# A minibinder for a Zymoseptoria tritici CFEM protein

The design starts as a 73-residue minibinder modelled against a CFEM domain-containing extracellular membrane protein from Zymoseptoria tritici. All structures and changes in binding described here are predictions, not measurements.

Target sequence: MHLKNYLLVAAATVLGAVDARARVRCESALTPDATMRTVCWPNGGYTDLNDGKNCCIGDGHVGDFFKKCAAQKHGKIVGIQPNTCP

Starting design: NEPPEVSDEVIDRIVQRAALALIQFFRARNPDVELRITVDFRPDGVRLRVESDGGERVEVFADEDGVELEELN

Modelled complex:
Amino acid sequence: MHLKNYLLVAAATVLGAVDARARVRCESALTPDATMRTVCWPNGGYTDLNDGKNCCIGDGHVGDFFKKCAAQKHGKIVGIQPNTCP
Amino acid sequence: NEPPEVSDEVIDRIVQRAALALIQFFRARNPDVELRITVDFRPDGVRLRVESDGGERVEVFADEDGVELEELN
């Protein structure tokens, strides 16, 4: 039985259903690395494994991401994809 | 003539409401779309101006009372 794999899938599904994640990017005067450290990670997001410029962040924290990004010089939210991060 | 000062906590709630409404709107309709979003902080609330890569334009406005979403095309 692949209990561990099923639990991970079930946990991911439950977390996705309760706290689905969006793929978001903040463009600003900051470098991409600085953006990750300043806008993404402090607000509970994590680096998208497929593209390190994207932040994967839960629906419960997208507002924190938006607010922090908008506070950056020339900050703009770009490339948001509402589907769940892989 | 100045609107009441709102706390950062209230602003956080308002922005979260607007962002979530936007995300859920597009997730239900076109979850793979790429969006460009401008956050406009106003004395009476927060407005998100949104343009999709397909040319769809949407505005979301939120305040302490609620959220409104308007399709522009």

The binder's helix 1 lies across the target helix bearing V62, G63, F66 and K67. Its strand 1 pairs with the target backbone at I77, G79 and I80. Near the end of helix 1, binder R27 forms a salt bridge with target D59, and the following loop reaches target N83.

Each trial mutates the best design so far and is compared with it. Residues belong to the binder unless marked as the target's.

## Helix 1 and the loops

Trial 1 makes V15->R, and the predicted effect is strongly negative. V15 rests against target G63, whereas the variant has no reliable placement. Glycine lets a helix approach closely, probably leaving too little room for a long, charged arginine.

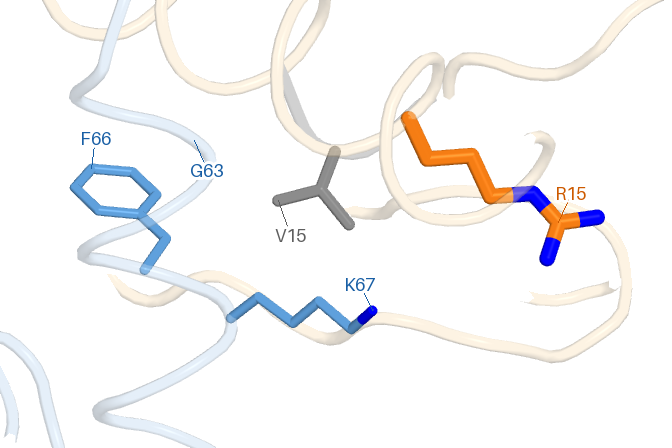
V15->R overlaid on the earlier pose near target G63, F66 and K67, with the old side chain gray, the new one orange and target residues blue. Each close-up shows one of several predicted models, with close polar atoms joined by dashes; the description keeps to bonds found in a majority of the models.

For G54->T in trial 2, the predicted effect is neutral. Neither loop residue makes lasting contact with the target. Hydrogen bonds from P31 and D32 to target N83 disappear, suggesting they are dispensable. G54 stays.

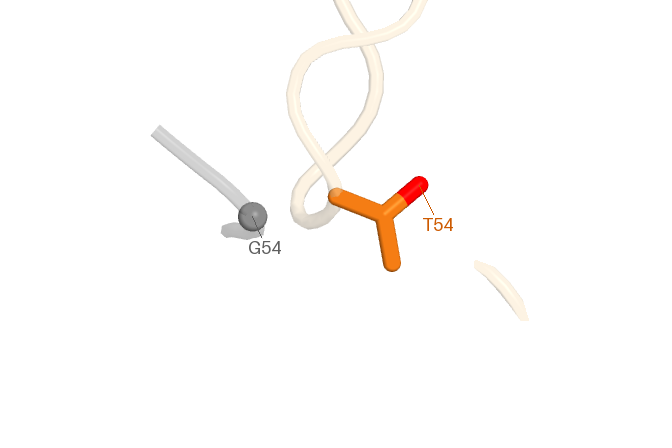
G54->T, with no target residue near enough to draw.

Trial 3 combines Q16->S/V33->S/E34->H, with a strongly negative predicted effect. The model cannot settle on a pose. Q16 normally hydrogen-bonds to the backbone of target D59 and G63, which serine may be too short to reach. However, E34's packing on target G79 and V33's faint contacts could also matter.

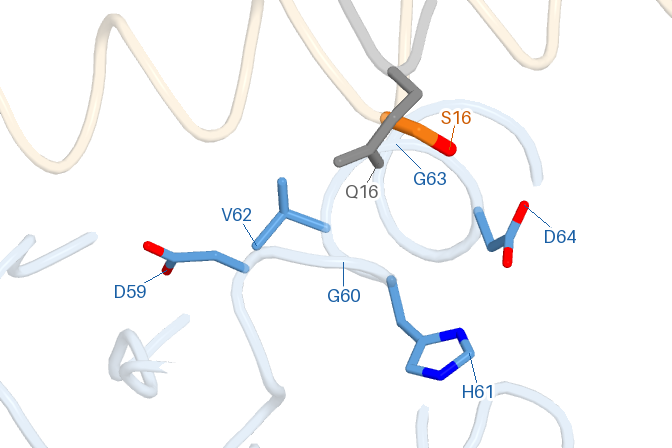
Q16->S overlaid on the earlier pose beside target residues D59 to D64.

## Strand 1 and the target helix

Trial 4 introduces I37->V/E70->R. The predicted effect is positive, and both mutations are carried forward. Like isoleucine, V37 keeps a backbone hydrogen bond to target I77 and packs against target I77 and I80, though here it loses target F66. The smaller side chain may ease the fit between strands. Position 70, on strand 4, stays away from the target, and the two contributions cannot be separated.

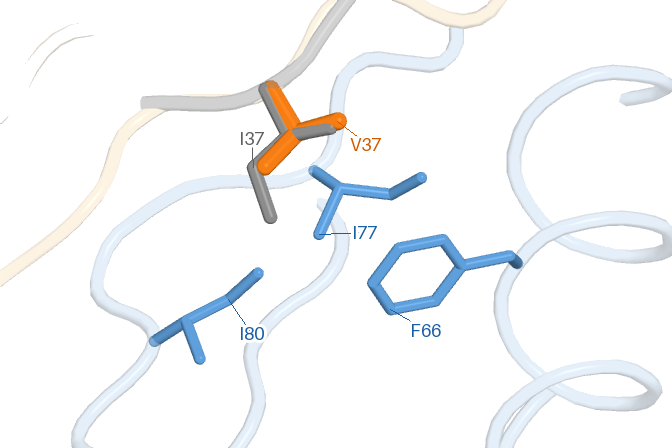
I37->V near target F66, I77 and I80, with the old binder overlaid on the new pose.

With A21->N/V39->Y/D63->V in trial 5, the predicted effect is strongly negative and the docking becomes uncertain. Only V39 has a steady target contact beforehand, against A70. Tyrosine may overfill that space, although the other mutations could disturb the binder's fold.

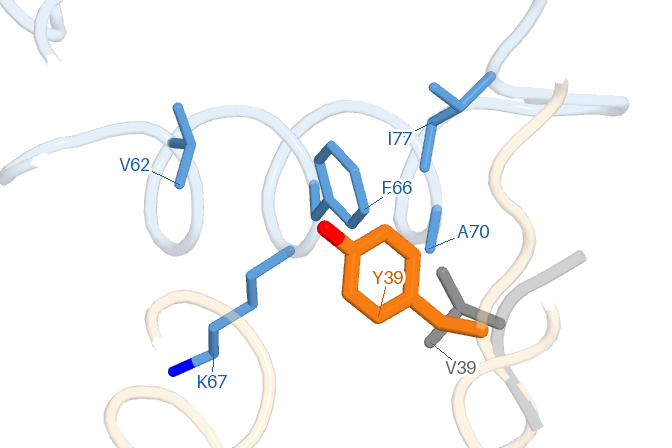
V39->Y overlaid on the earlier pose among target V62, F66, K67, A70 and I77.

Trial 6, V15->S/R27->K/R36->G, also has a strongly negative predicted effect, with no dependable pose. Serine puts a polar group where valine meets target G63. Lysine keeps R27's charge but offers fewer hydrogen bonds for target D59 and the P82 backbone. R36 only grazes the target, yet glycine could loosen strand 1. Any of these might be responsible.

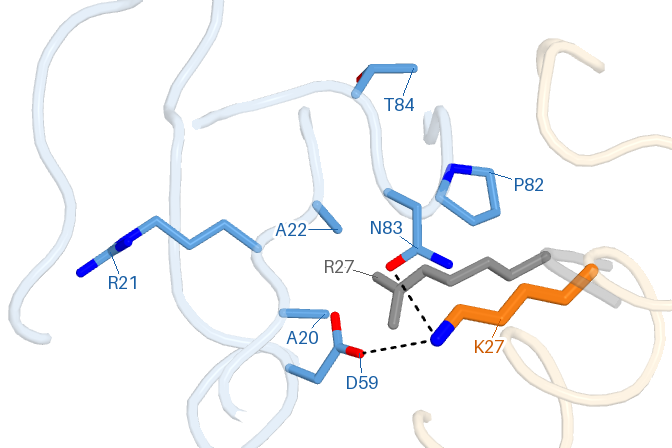
R27->K near target A22, D59, P82 and N83.

## The two ends of helix 1

Trial 7 makes D8->E alone, and the predicted effect is positive. Aspartate hardly reaches target K67, while glutamate, one methylene longer, forms a salt bridge with it. That reach probably explains the gain. E34 also trades packing on target G79 for a hydrogen bond to target Q81. E8 is kept.

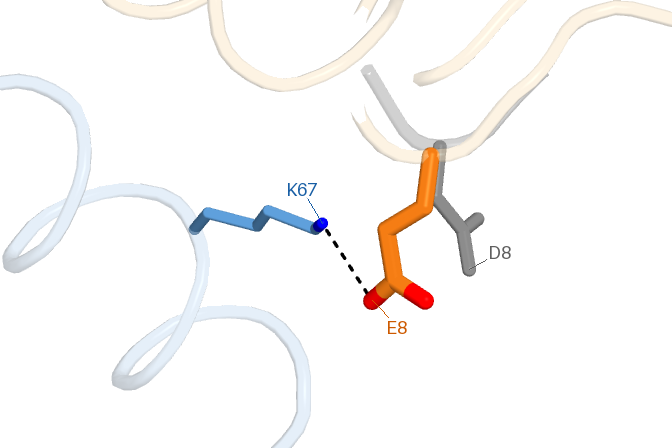
D8->E beside target K67.

For F26->I/P31->L/L35->W in trial 8, the predicted effect is positive, and all three are adopted. F26 only brushes target P82, whereas I26 packs against target I80 and P82. L31 gives up proline's contacts with target N83, to which R27 now hydrogen-bonds. W35 keeps the backbone bond to target G79 but loses leucine's contacts with target I80. This trial cannot apportion the credit.

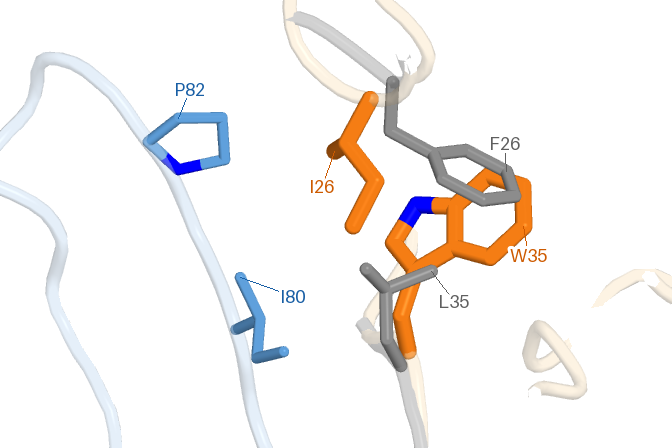
L35->W and F26->I near target I80 and P82, with the old binder overlaid on the new pose.

Trial 9 reverses one of these with L31->P, and the predicted effect is neutral. Unlike leucine, proline touches the target, through a backbone hydrogen bond to Q81. R36 gains a salt bridge with target E27, while I26 and R27 lose their packing on target P82. Leucine thus seems unnecessary for the preceding gain, though it stays in the best design so far.

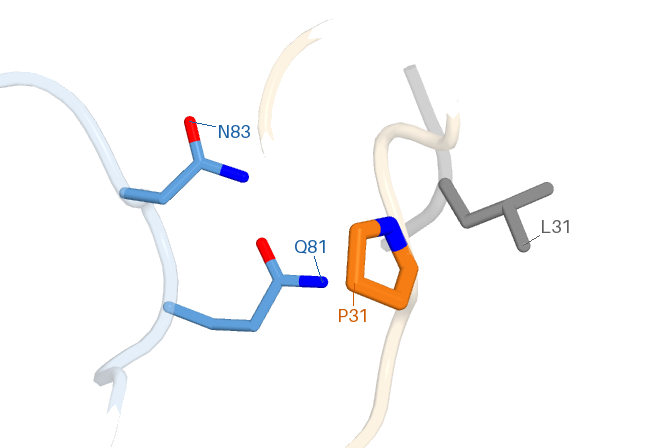
L31->P near target Q81 and N83.

Trial 10 tests E8->Y/A19->F/R70->E, for a strongly negative predicted effect. Tyrosine forfeits the salt bridge to target K67. F19 adds target G63 and I80 to alanine's contacts with target V62 and F66, but the binder shifts and Q16 loses its hydrogen bonds to the target backbone. The ring may be wedging the helices apart. A new salt bridge from E70 to target K4 does not rescue the combination.

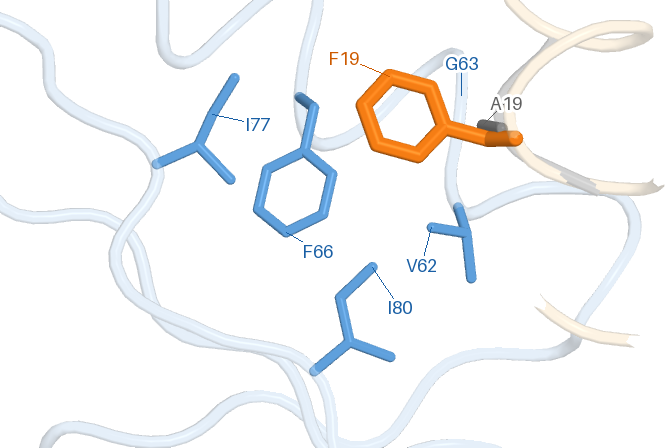
A19->F among target V62, G63, F66, I77 and I80.

## The strand edge and neighboring contacts

In trial 11, I26->F/W35->L/E68->T has a strongly negative predicted effect. F26 loses isoleucine's packing on target I80 and only skims target P82. L35 regains packing and a backbone bond with target I80. Position 68 remains out of contact.

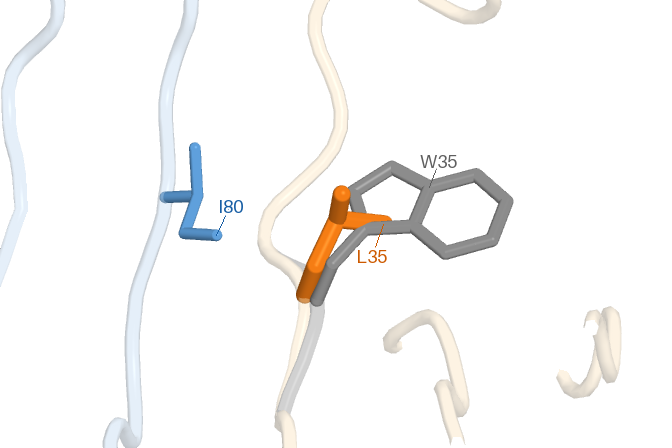
W35->L beside target I80.

Trial 12 makes only I26->F/W35->L, and the predicted effect is again strongly negative, so the mutation at 68 is not needed for the drop. F26 has no lasting target contact, and R27 lets go of target N83. L35 packs on target I80 and keeps the backbone bond to target G79. Isoleucine at 26, tryptophan at 35, or both appear to matter.

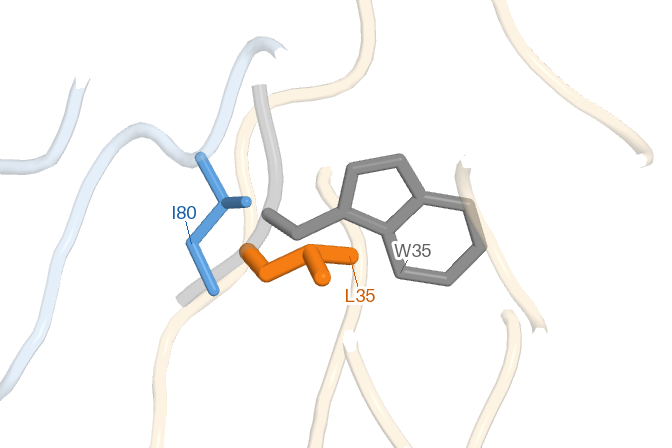
W35->L next to target I80.

Trial 13 revisits V15->R, with a strongly negative predicted effect. Valine's contact with target G63 again gives way to an unresolved pose, suggesting that the intervening mutations have made no room for arginine.

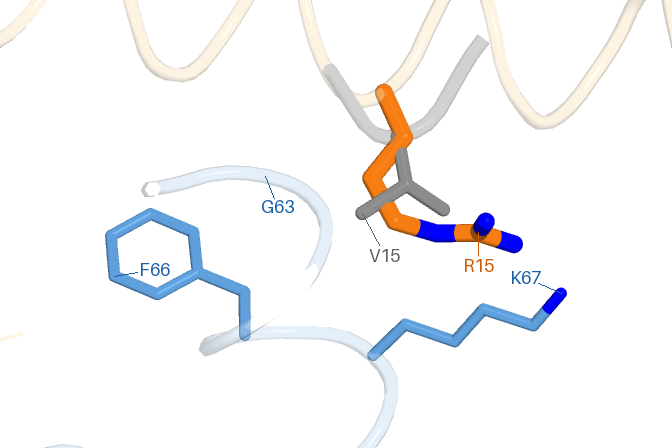
V15->R near target G63, F66 and K67.

The predicted effect of R27->Y/F41->I/L69->R in trial 14 is strongly negative, and no convincing complex emerges. Tyrosine cannot replace R27's salt bridge with target D59. F41 only lightly touches target K67 and A70, and L69 has no steady target contact, so those mutations might act through the binder's fold.

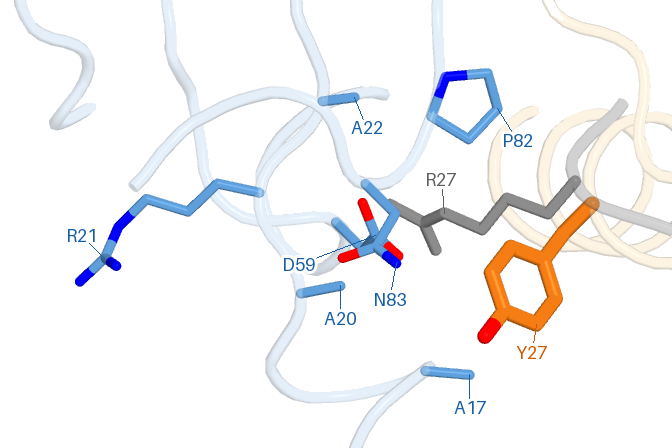
R27->Y near target A22, D59, P82 and N83.

Trial 15 combines W35->N/V37->I/E68->M. Its predicted effect is strongly negative. N35 only grazes target V78, and I37 packs on target I77, G79 and I80 instead of F66. The backbone bonds from these positions to target G79 and I77 both vanish. Losing the strand pairing plausibly outweighs M68's new contact with target Y6.

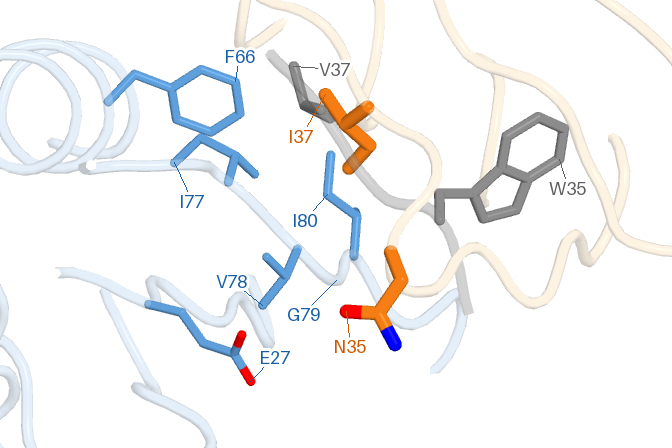
V37->I and W35->N near target F66 and I77 to I80.

For I26->F/L31->P/E71->P in trial 16, the predicted effect is positive, and the mutations are kept. F26 gives up packing on target I80 and P82, P31 settles against target Q81, and position 71 stays out of contact. W35 now packs on target G79, R36 pairs with target E27, and R27 hydrogen-bonds to target T84 instead of N83. The contacts single out no cause. Still, F26 is tolerated here alongside W35, hinting that losing tryptophan drives the drops in trials 11 and 12.

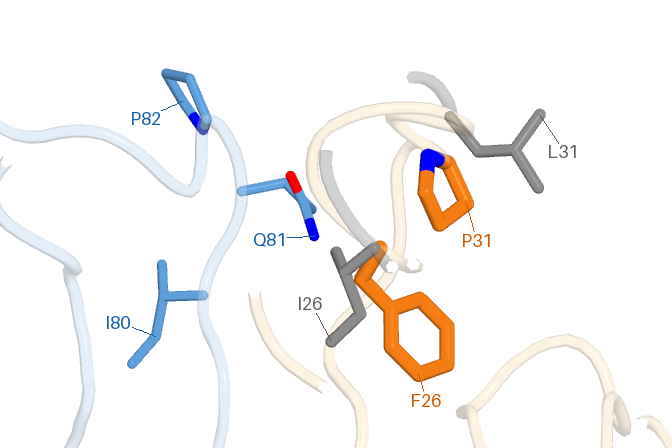
I26->F and L31->P near target I80, Q81 and P82.

Trial 17 makes V15->R/V33->A, and the predicted effect is strongly negative. The binder again lacks a trustworthy pose. V33 has only glancing contacts with target G79 and Q81, so arginine crowding target G63 is the likelier cause.

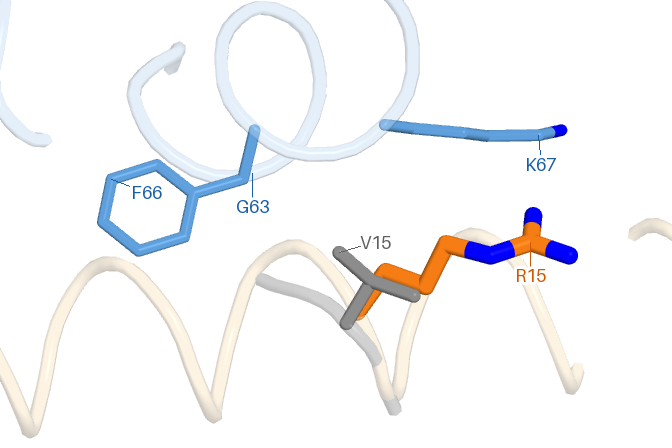
V15->R overlaid on the earlier pose near target G63, F66 and K67.

## The whole interface

The best design overall comes from trial 16 and carries D8->E/L35->W/I37->V/E70->R/E71->P relative to the start. Together they have a strongly positive predicted effect, and the interface is modelled with confidence.

Final design: NEPPEVSEEVIDRIVQRAALALIQFFRARNPDVEWRVTVDFRPDGVRLRVESDGGERVEVFADEDGVELRPLN

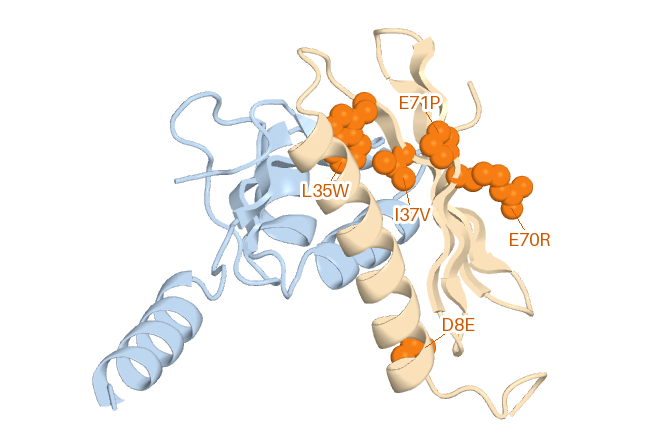
The final complex, with the target pale blue, the binder pale orange and side chains that differ from the start as orange spheres.

Against the target helix, the predictions favor compact nonpolar side chains: V15 at target G63, A19 at target V62 and F66, and V39 at target A70. Around them, they favor polar groups with enough reach: E8, joining D12 at target K67; Q16 at the target backbone; and R27 at target D59.

Along the target strand, the predictions favor intact backbone pairing, with W35 at target G79 and V37 at target I77, although neither side chain is tested alone. Loop positions 31 and 54 tolerate the substitutions tried, and any benefit from R70 or P71 is unexplained by contacts.

The clearest thing to avoid is arginine at 15. Aromatic rings at 19 or 39, a shorter side chain at 16, and replacing R27 or W35 are also disfavored in the predictions, though only in combination with other mutations.